# A nanobody against a Blumeria BRCT domain-containing protein

The target is a BRCT domain-containing protein from the fungus Blumeria; the sequence shown may be just one domain. Its binding site combines a helical face, an adjacent strand and nearby loops, and is rich in acidic residues. Every structure and binding outcome here is computed, and none is measured.

Target sequence: MSVYIDNDETDKLQADGWRLLMIGVKQEGDIEQNTAKAKKFVEQAGGRVARDVSAIKGFYALFPPNKPDADHVSLFCESAGDVLEFAEEDSVVHTQQ

Starting nanobody: QVQLVESGGGLVQAGGSLRLSCTASGRTSSLNTVAWFRQAPGKERDRVSAIFWRRGATWYHDSVKGRFTISRDNAKNTVYLQMNSLKPEDTAVYYCAASTRLIAFGESAFAYWGQGTQVTVSS

A model of the two together, with the target as the first chain:
Amino acid sequence: MSVYIDNDETDKLQADGWRLLMIGVKQEGDIEQNTAKAKKFVEQAGGRVARDVSAIKGFYALFPPNKPDADHVSLFCESAGDVLEFAEEDSVVHTQQ
Amino acid sequence: QVQLVESGGGLVQAGGSLRLSCTASGRTSSLNTVAWFRQAPGKERDRVSAIFWRRGATWYHDSVKGRFTISRDNAKNTVYLQMNSLKPEDTAVYYCAASTRLIAFGESAFAYWGQGTQVTVSS
Repeated sequence: MSVYIDNDETDKLQADGWRLLMIGVKQEGDIEQNTAKAKKFVEQAGGRVARDVSAIKGFYALFPPNKPDADHVSLFCESAGDVLEFAEEDSVVHTQQ
Repeated sequence: QVQLVESGGGLVQAGGSLRLSCTASGRTSSLNTVAWFRQAPGKERDRVSAIFWRRGATWYHDSVKGRFTISRDNAKNTVYLQMNSLKPEDTAVYYCAASTRLIAFGESAFAYWGQGTQVTVSS
């Protein structure tokens, strides 16, 4: 199990309104390259890479709260779609269920 | 429980335009992403464009960016793909696909598929 930021920091960022997304990476072609590109797009969109998730062949990432004229998750989606399989917001599941 | 019907395909000369339509019926309130894929003869099915209406965002493959526009008409449960400046390499069967995921790109993320519509661009 790989952890880029610890669980306590993740919890603190979520409490500050950061959105936790579970990101599935494209499984065709060079999976390692696709993963590295997706992580770079997270950082370019203002996000932070949290940890790898082997079960989905992907990783968690955190994105800051939206600004009045910017949606960091939308920016990520616009740039990263060729290397992603899907993305799913995880924090809603934790608070509702 | 969701049916997707594509229309608007056909034969067009290079440089021309077509608008594809994807009309959804059934339990459409659960859909969050609609995408267009295409498959040229002898090739794998490729991603073309996606619309994520809860996020208000769109995505385009680099090969179509600036030429194709994805949009939706909520009142008609219809997603459009406006295809301008068509090239022979755009020739393919175009598929509409839908997902309950807020963000979906890959084929495995889409549960509902249309039967496809042929687009042929002559040189």

Numbering runs sequentially along each chain, without an antibody scheme. The target's helix presents V73, S74, C77, E78 and G81, while its strand runs from E85 to E89. The nanobody's CDR2 meets the helix, its CDR3 pairs with the strand, and its framework R47 forms a salt bridge with target E85. All mutations are in the nanobody, and each candidate is built from, and compared with, the best design so far.

## Candidate 1: R55Y + I103L

In CDR2, R55 touches target V73 and pairs with D71, but lies near the like charge of R19. In CDR3, I103 rests against target C77 and A87. The candidate is predicted to bind better, and both mutations are kept. Y55 retains V73 and hydrogen-bonds through its backbone to S74, while L103 repeats the isoleucine's contacts. Relief of charge repulsion may contribute.

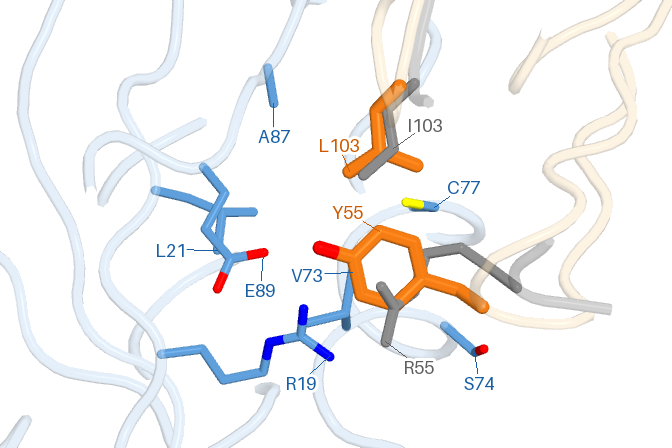
R55Y + I103L beside target R19, V73, C77 and A87, with old side chains gray, new ones orange and target residues blue. Here and below, any dashes link polar atoms that lie close in one sampled model; the text goes by what most predictions agree on, which may be fewer bonds.

## Candidate 2: R101L + L103F

R101, in CDR3, lies against target F86 and forms a salt bridge with E88; L103 touches C77 and A87. Predicted binding is tighter, making this the best design so far. L101 contacts F86 and E88 without the salt bridge, F103 extends to V73, and the nanobody's Y55 gains a hydrogen bond to R19. Fuller coverage of nonpolar surface is a plausible explanation.

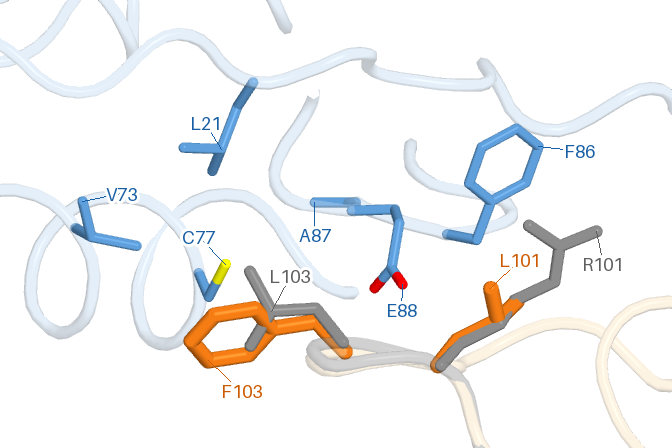
R101L + L103F with target V73, C77, F86, A87 and E88.

## Candidate 3: F105Y + G106K

F105 covers target C77, G81, L84 and E85, and both it and its CDR3 neighbor G106 form main-chain hydrogen bonds with E85. This pair scores below the best design so far. Y105 adds a hydrogen bond to the C77 backbone and K106 forms a salt bridge with E85, but the nanobody's R47 and S108 lose side-chain bonds to that glutamate. Lysine may simply displace existing partners.

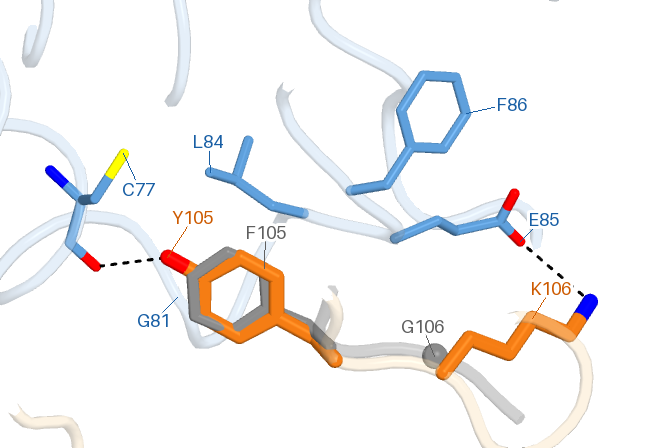
F105Y + G106K with target C77, G81, L84 and E85.

## Candidate 4: W59R + F103M

W59, in CDR2, spreads over target E78, G81 and D82, while F103 covers V73, C77 and A87. The candidate is predicted to bind far more weakly. M103 keeps the same partners and R59 pairs with D82, but framework R47 loses its bonds to G81, L84 and E85. A new salt bridge apparently cannot compensate for two missing aromatic side chains and a disturbed R47.

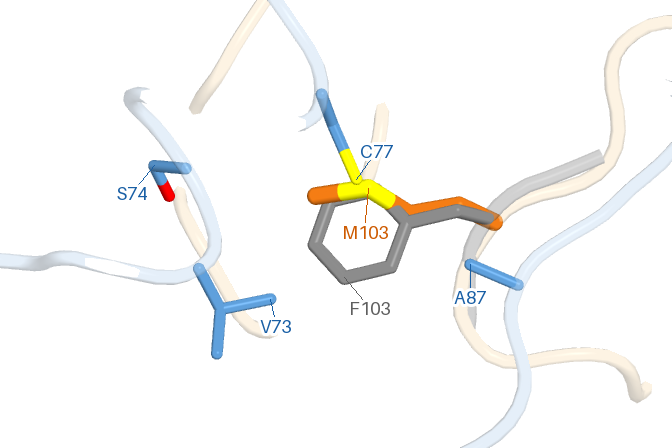
F103M with target V73, S74, C77 and A87.

## Candidate 5: T100N + G106V

CDR3's T100 only grazes target E88, whereas G106 bonds to the E85 backbone. Together the mutations are predicted to be very harmful. N100 finds no stable partner, V106 touches E85 without the backbone bond, and the nanobody's R47 switches from E85 to D82. A branched side chain at 106 probably disrupts the strand pairing.

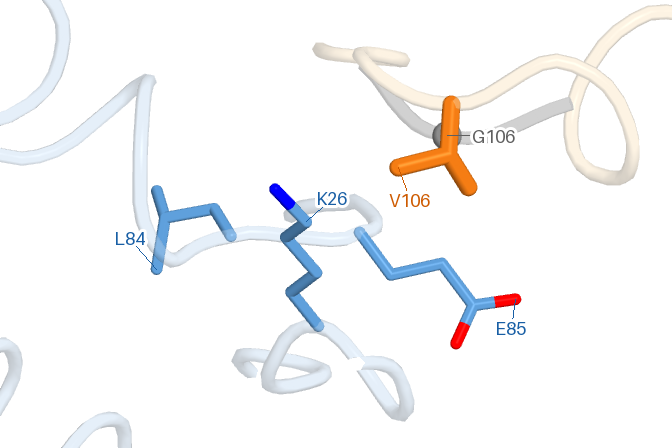
G106V with target K26, L84 and E85.

## Candidate 6: F105I + S108R

F105 spans the target from C77 to E85, and S108, further along CDR3, hydrogen-bonds to E85. The model predicts weaker binding. R108 reaches target Q27 and forms a salt bridge with E28, but the I105 side chain touches only G81. The peripheral charge pair seems a poor exchange for the ring's coverage and the serine's side-chain bond.

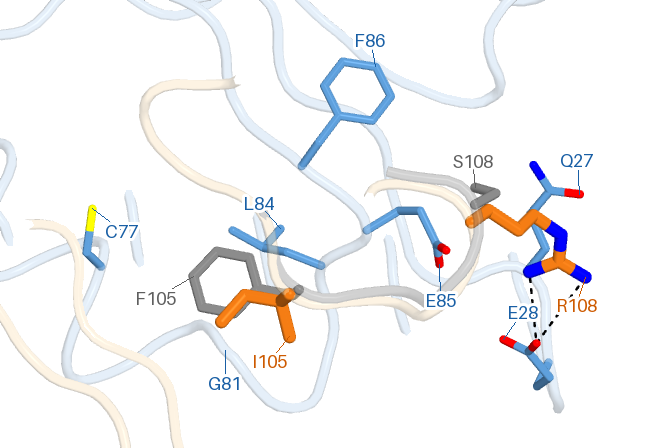
F105I + S108R with target Q27, E28, G81 and E85.

## Candidate 7: A57G + F105L

A57, in CDR2, lightly brushes target S74 and E78; F105 lies between the target's helix and strand. The result scores far below the best design so far. L105 retains G81 and L84 but no longer reaches C77, and the nanobody's Y55 leaves V73. Leucine probably underfills the space, and glycine may also loosen CDR2.

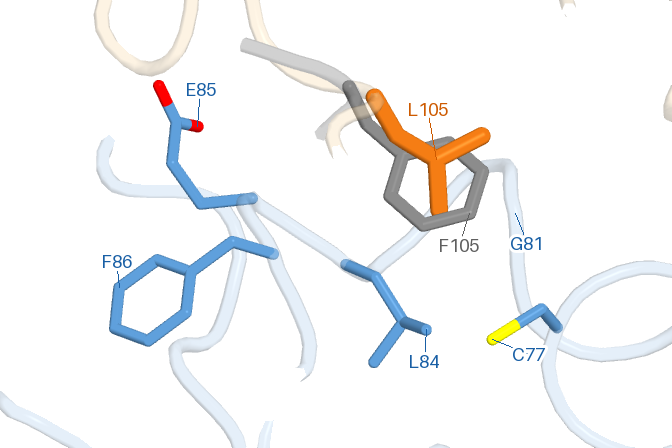
F105L with target C77, G81, L84 and E85.

## Candidate 8: F105S + G106W

F105 and G106 both hold the backbone of target E85, with the ring also covering the neighboring helix. This candidate is predicted to bind far worse. Its modelled placement is too uncertain for contacts to be read. Removing a buried ring while adding bulk in place of glycine could account for that.

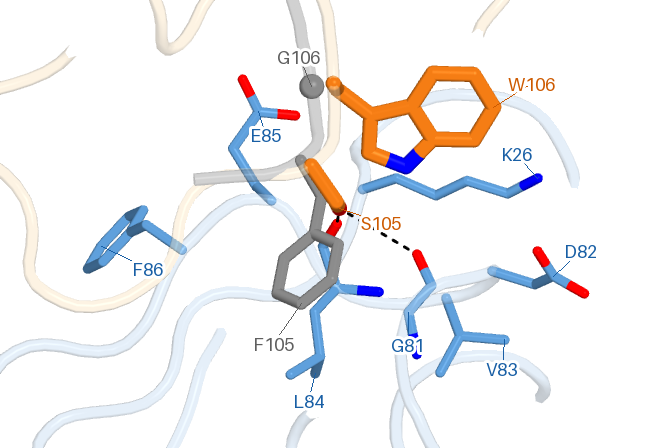
F105S + G106W near target G81, L84, E85 and F86.

## Candidate 9: F103M + F105M

These two CDR3 rings flank target C77, with F103 toward V73 and F105 toward L84. Predicted binding is much weaker. The methionines preserve the backbone bonds and most partners, although M105 misses C77. Flexible chains may fill this surface less well than flat, rigid rings.

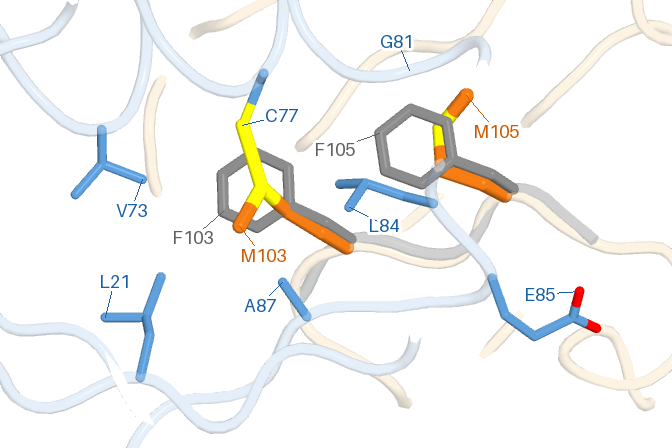
F103M + F105M with target V73, C77, G81, L84 and A87.

## Candidate 10: T58S + A104Q

T58 in CDR2 makes only marginal contact with target E78, as does A104 in CDR3 with E85 and F86. The combination is predicted to be harmful. Yet S58 bonds through its backbone to E78, and Q104 bonds to the E85 backbone. The contacts do not explain this result.

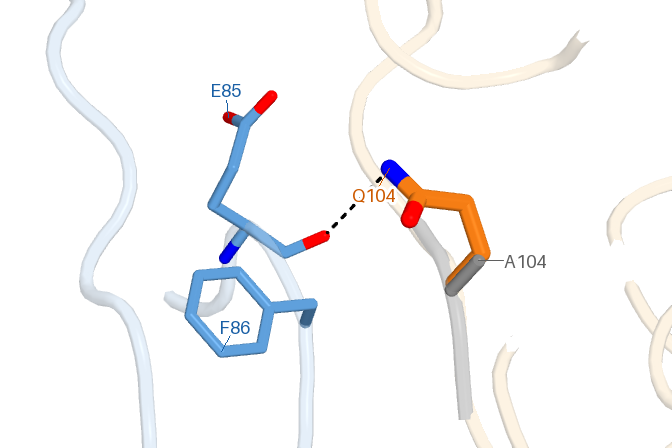
A104Q with target E85 and F86.

## Candidate 11: Y55E + F103S

Y55 hydrogen-bonds to target R19 and touches V73, while F103 covers V73, C77 and A87. The pair is predicted to bind far more weakly. E55 forms a salt bridge with R19 but sits near acidic D71 and E89, and S103 keeps only the backbone bond to A87. Repulsion and exposed nonpolar surface are both likely costs.

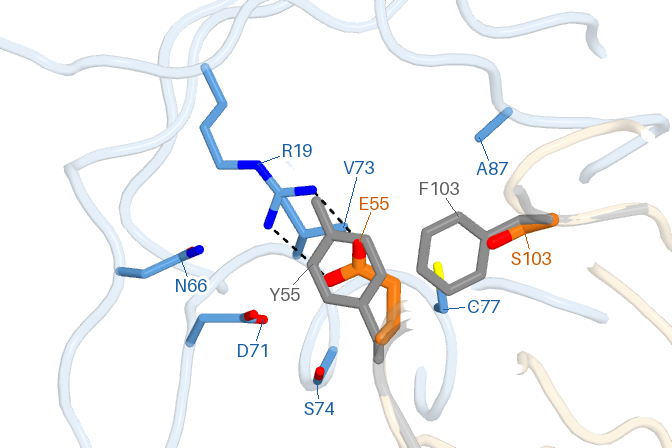
Y55E + F103S with target R19, D71, V73, C77 and A87.

## Candidate 12: Y55R + E107R

Y55 lies against target R19 and V73, and CDR3's E107 has just a glancing contact with E85. Predicted binding is essentially unchanged, so the best design so far stands. R55 again pairs with D71 close to positive R19, while R107 forms a salt bridge with E28. Gains and losses may cancel.

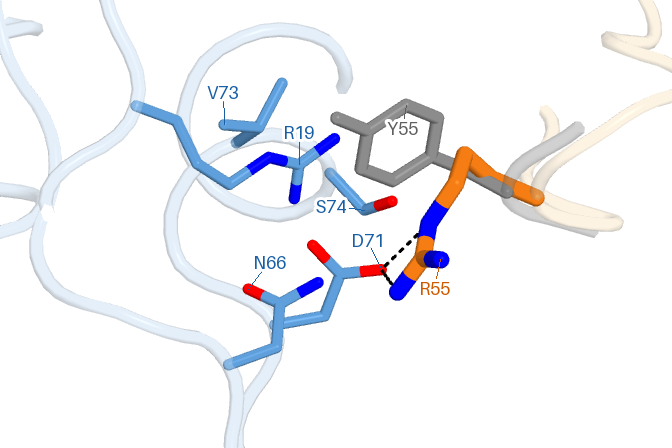
Y55R with target R19, D71, V73 and S74.

## Candidate 13: Y55F + G106N

Y55 offers a hydrogen bond to target R19, and G106 pairs with the E85 backbone. This candidate scores well below the best design so far. F55 cannot make the bond to R19, N106 loses the backbone pairing despite bonding to E85, and the nanobody's R47 again shifts to D82. The resemblance to G106V suggests that position 106 bears much of the cost.

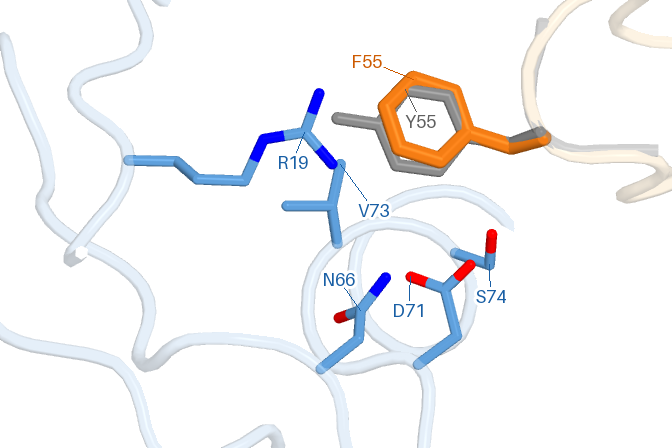
Y55F with target R19, D71 and V73.

## Candidate 14: L101M + F105Y

L101 touches target F86 and E88; F105 covers C77, G81, L84 and E85. The pair is predicted to be harmless but no improvement, and is not kept. M101 loses E88, while Y105 preserves the ring's contacts and bonds to the C77 backbone. Tyrosine appears tolerated, which points toward lysine as the liability in candidate 3.

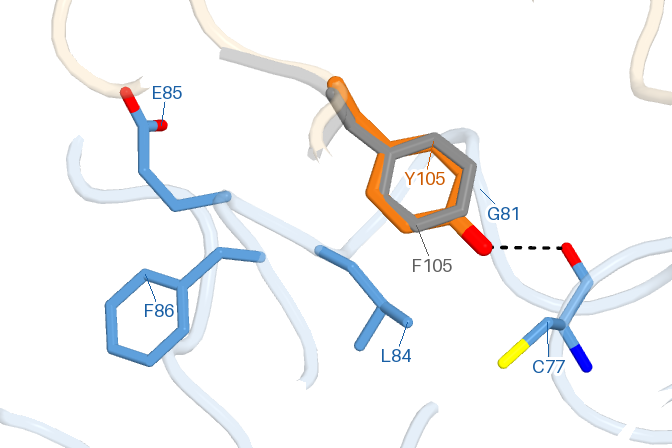
F105Y with target C77, G81, L84, E85 and F86.

## Candidate 15: L102I + F103L

L102, in CDR3, touches target E89 and bonds through its backbone to E88; F103 reaches across C77 to V73. The candidate is predicted to bind worse. I102 keeps its partners, but L103 falls short of V73, and the nanobody's Y55 loses its bond to R19. This mirrors candidate 2 and suggests that the ring's reach matters.

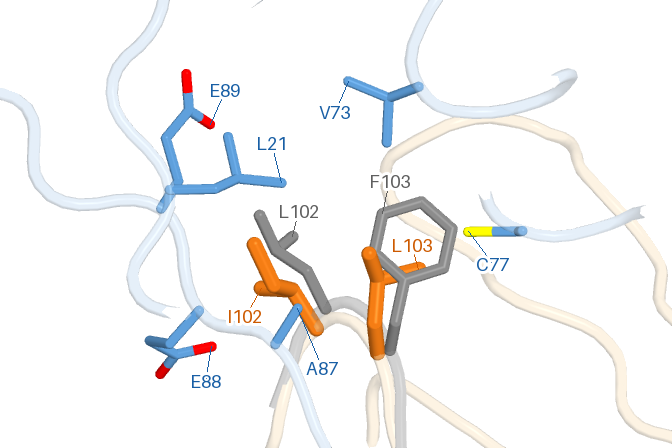
L102I + F103L with target V73, C77, A87, E88 and E89.

## Candidate 16: Y55Q + F105Y

Y55 contacts target R19 and V73, while F105 sits against C77, G81, L84 and E85. The candidate is predicted to bind more tightly, and both mutations enter the best design so far. Q55 hydrogen-bonds to R19, D71 and S74, and Y105 bonds to the C77 backbone. A neutral amide, both donor and acceptor, probably suits these mixed charges, though neither mutation is tested alone.

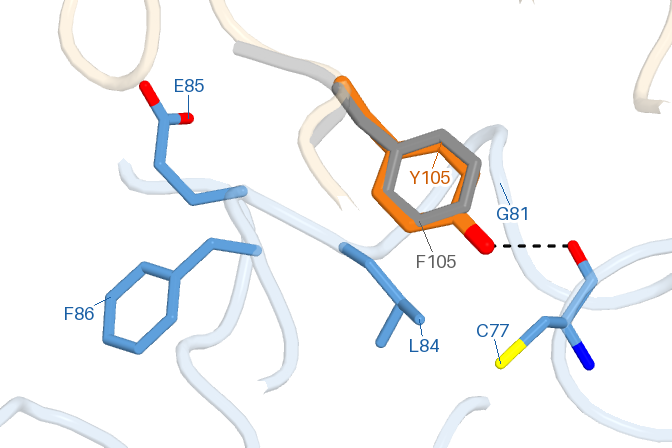
F105Y with target C77, G81, L84 and E85.

## Candidate 17: A57Y + T58H

A57 now rests against target E78, to which T58 bonds through its backbone. These mutations are predicted to be strongly harmful. H58 keeps that bond and Y57 spreads over D71, V73, S74 and E78, but the nanobody's Q55 loses V73 and its bonds to D71 and S74. The tyrosine seems to crowd out the glutamine.

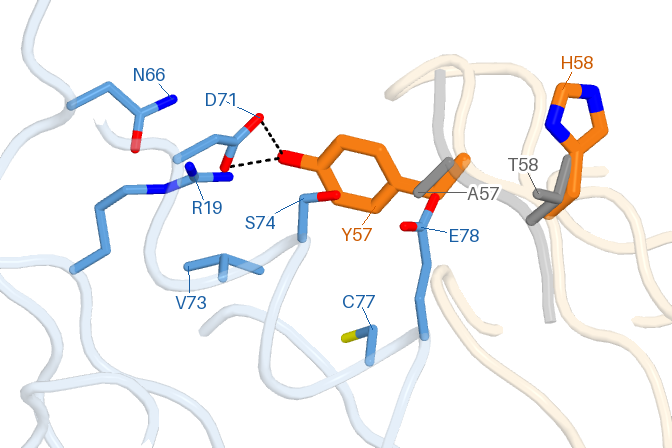
A57Y + T58H with target D71, V73, S74 and E78.

## What the target wants from a binder

The best design overall is candidate 16, carrying R55Q + R101L + I103F + F105Y. It has a confidently modelled interface and is predicted to bind far better than the starting nanobody.

Final sequence: QVQLVESGGGLVQAGGSLRLSCTASGRTSSLNTVAWFRQAPGKERDRVSAIFWRQGATWYHDSVKGRFTISRDNAKNTVYLQMNSLKPEDTAVYYCAASTLLFAYGESAFAYWGQGTQVTVSS

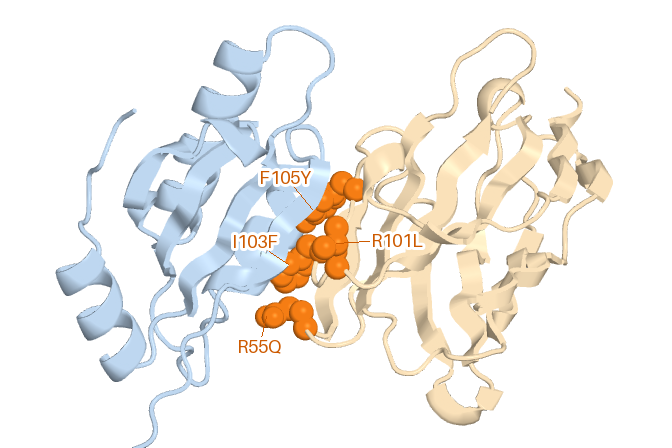
The final complex, with the target pale blue, the nanobody pale orange and side chains that differ from the start as orange spheres.

The predictions favor a CDR3 whose backbone pairs with target E85 and A87 while aromatic side chains flank C77: phenylalanine at 103, and tyrosine or phenylalanine at 105. Leucine at 101 suits target F86. Glycine at 106 appears to leave room for the nanobody's R47 and S108 to hold E85. In CDR2, the favored arrangement is neutral, polar glutamine at 55, small alanine at 57 and tryptophan at 59 over the helix.

Because mutations come in pairs, these individual roles remain inferences. The predictions disfavor nonaromatic replacements at 103 and 105, a side chain at 106, and bulk at 57. Although the site is acidic, added salt bridges bring no predicted gain here, and are best avoided where they cost aromatic coverage or displace existing bonds.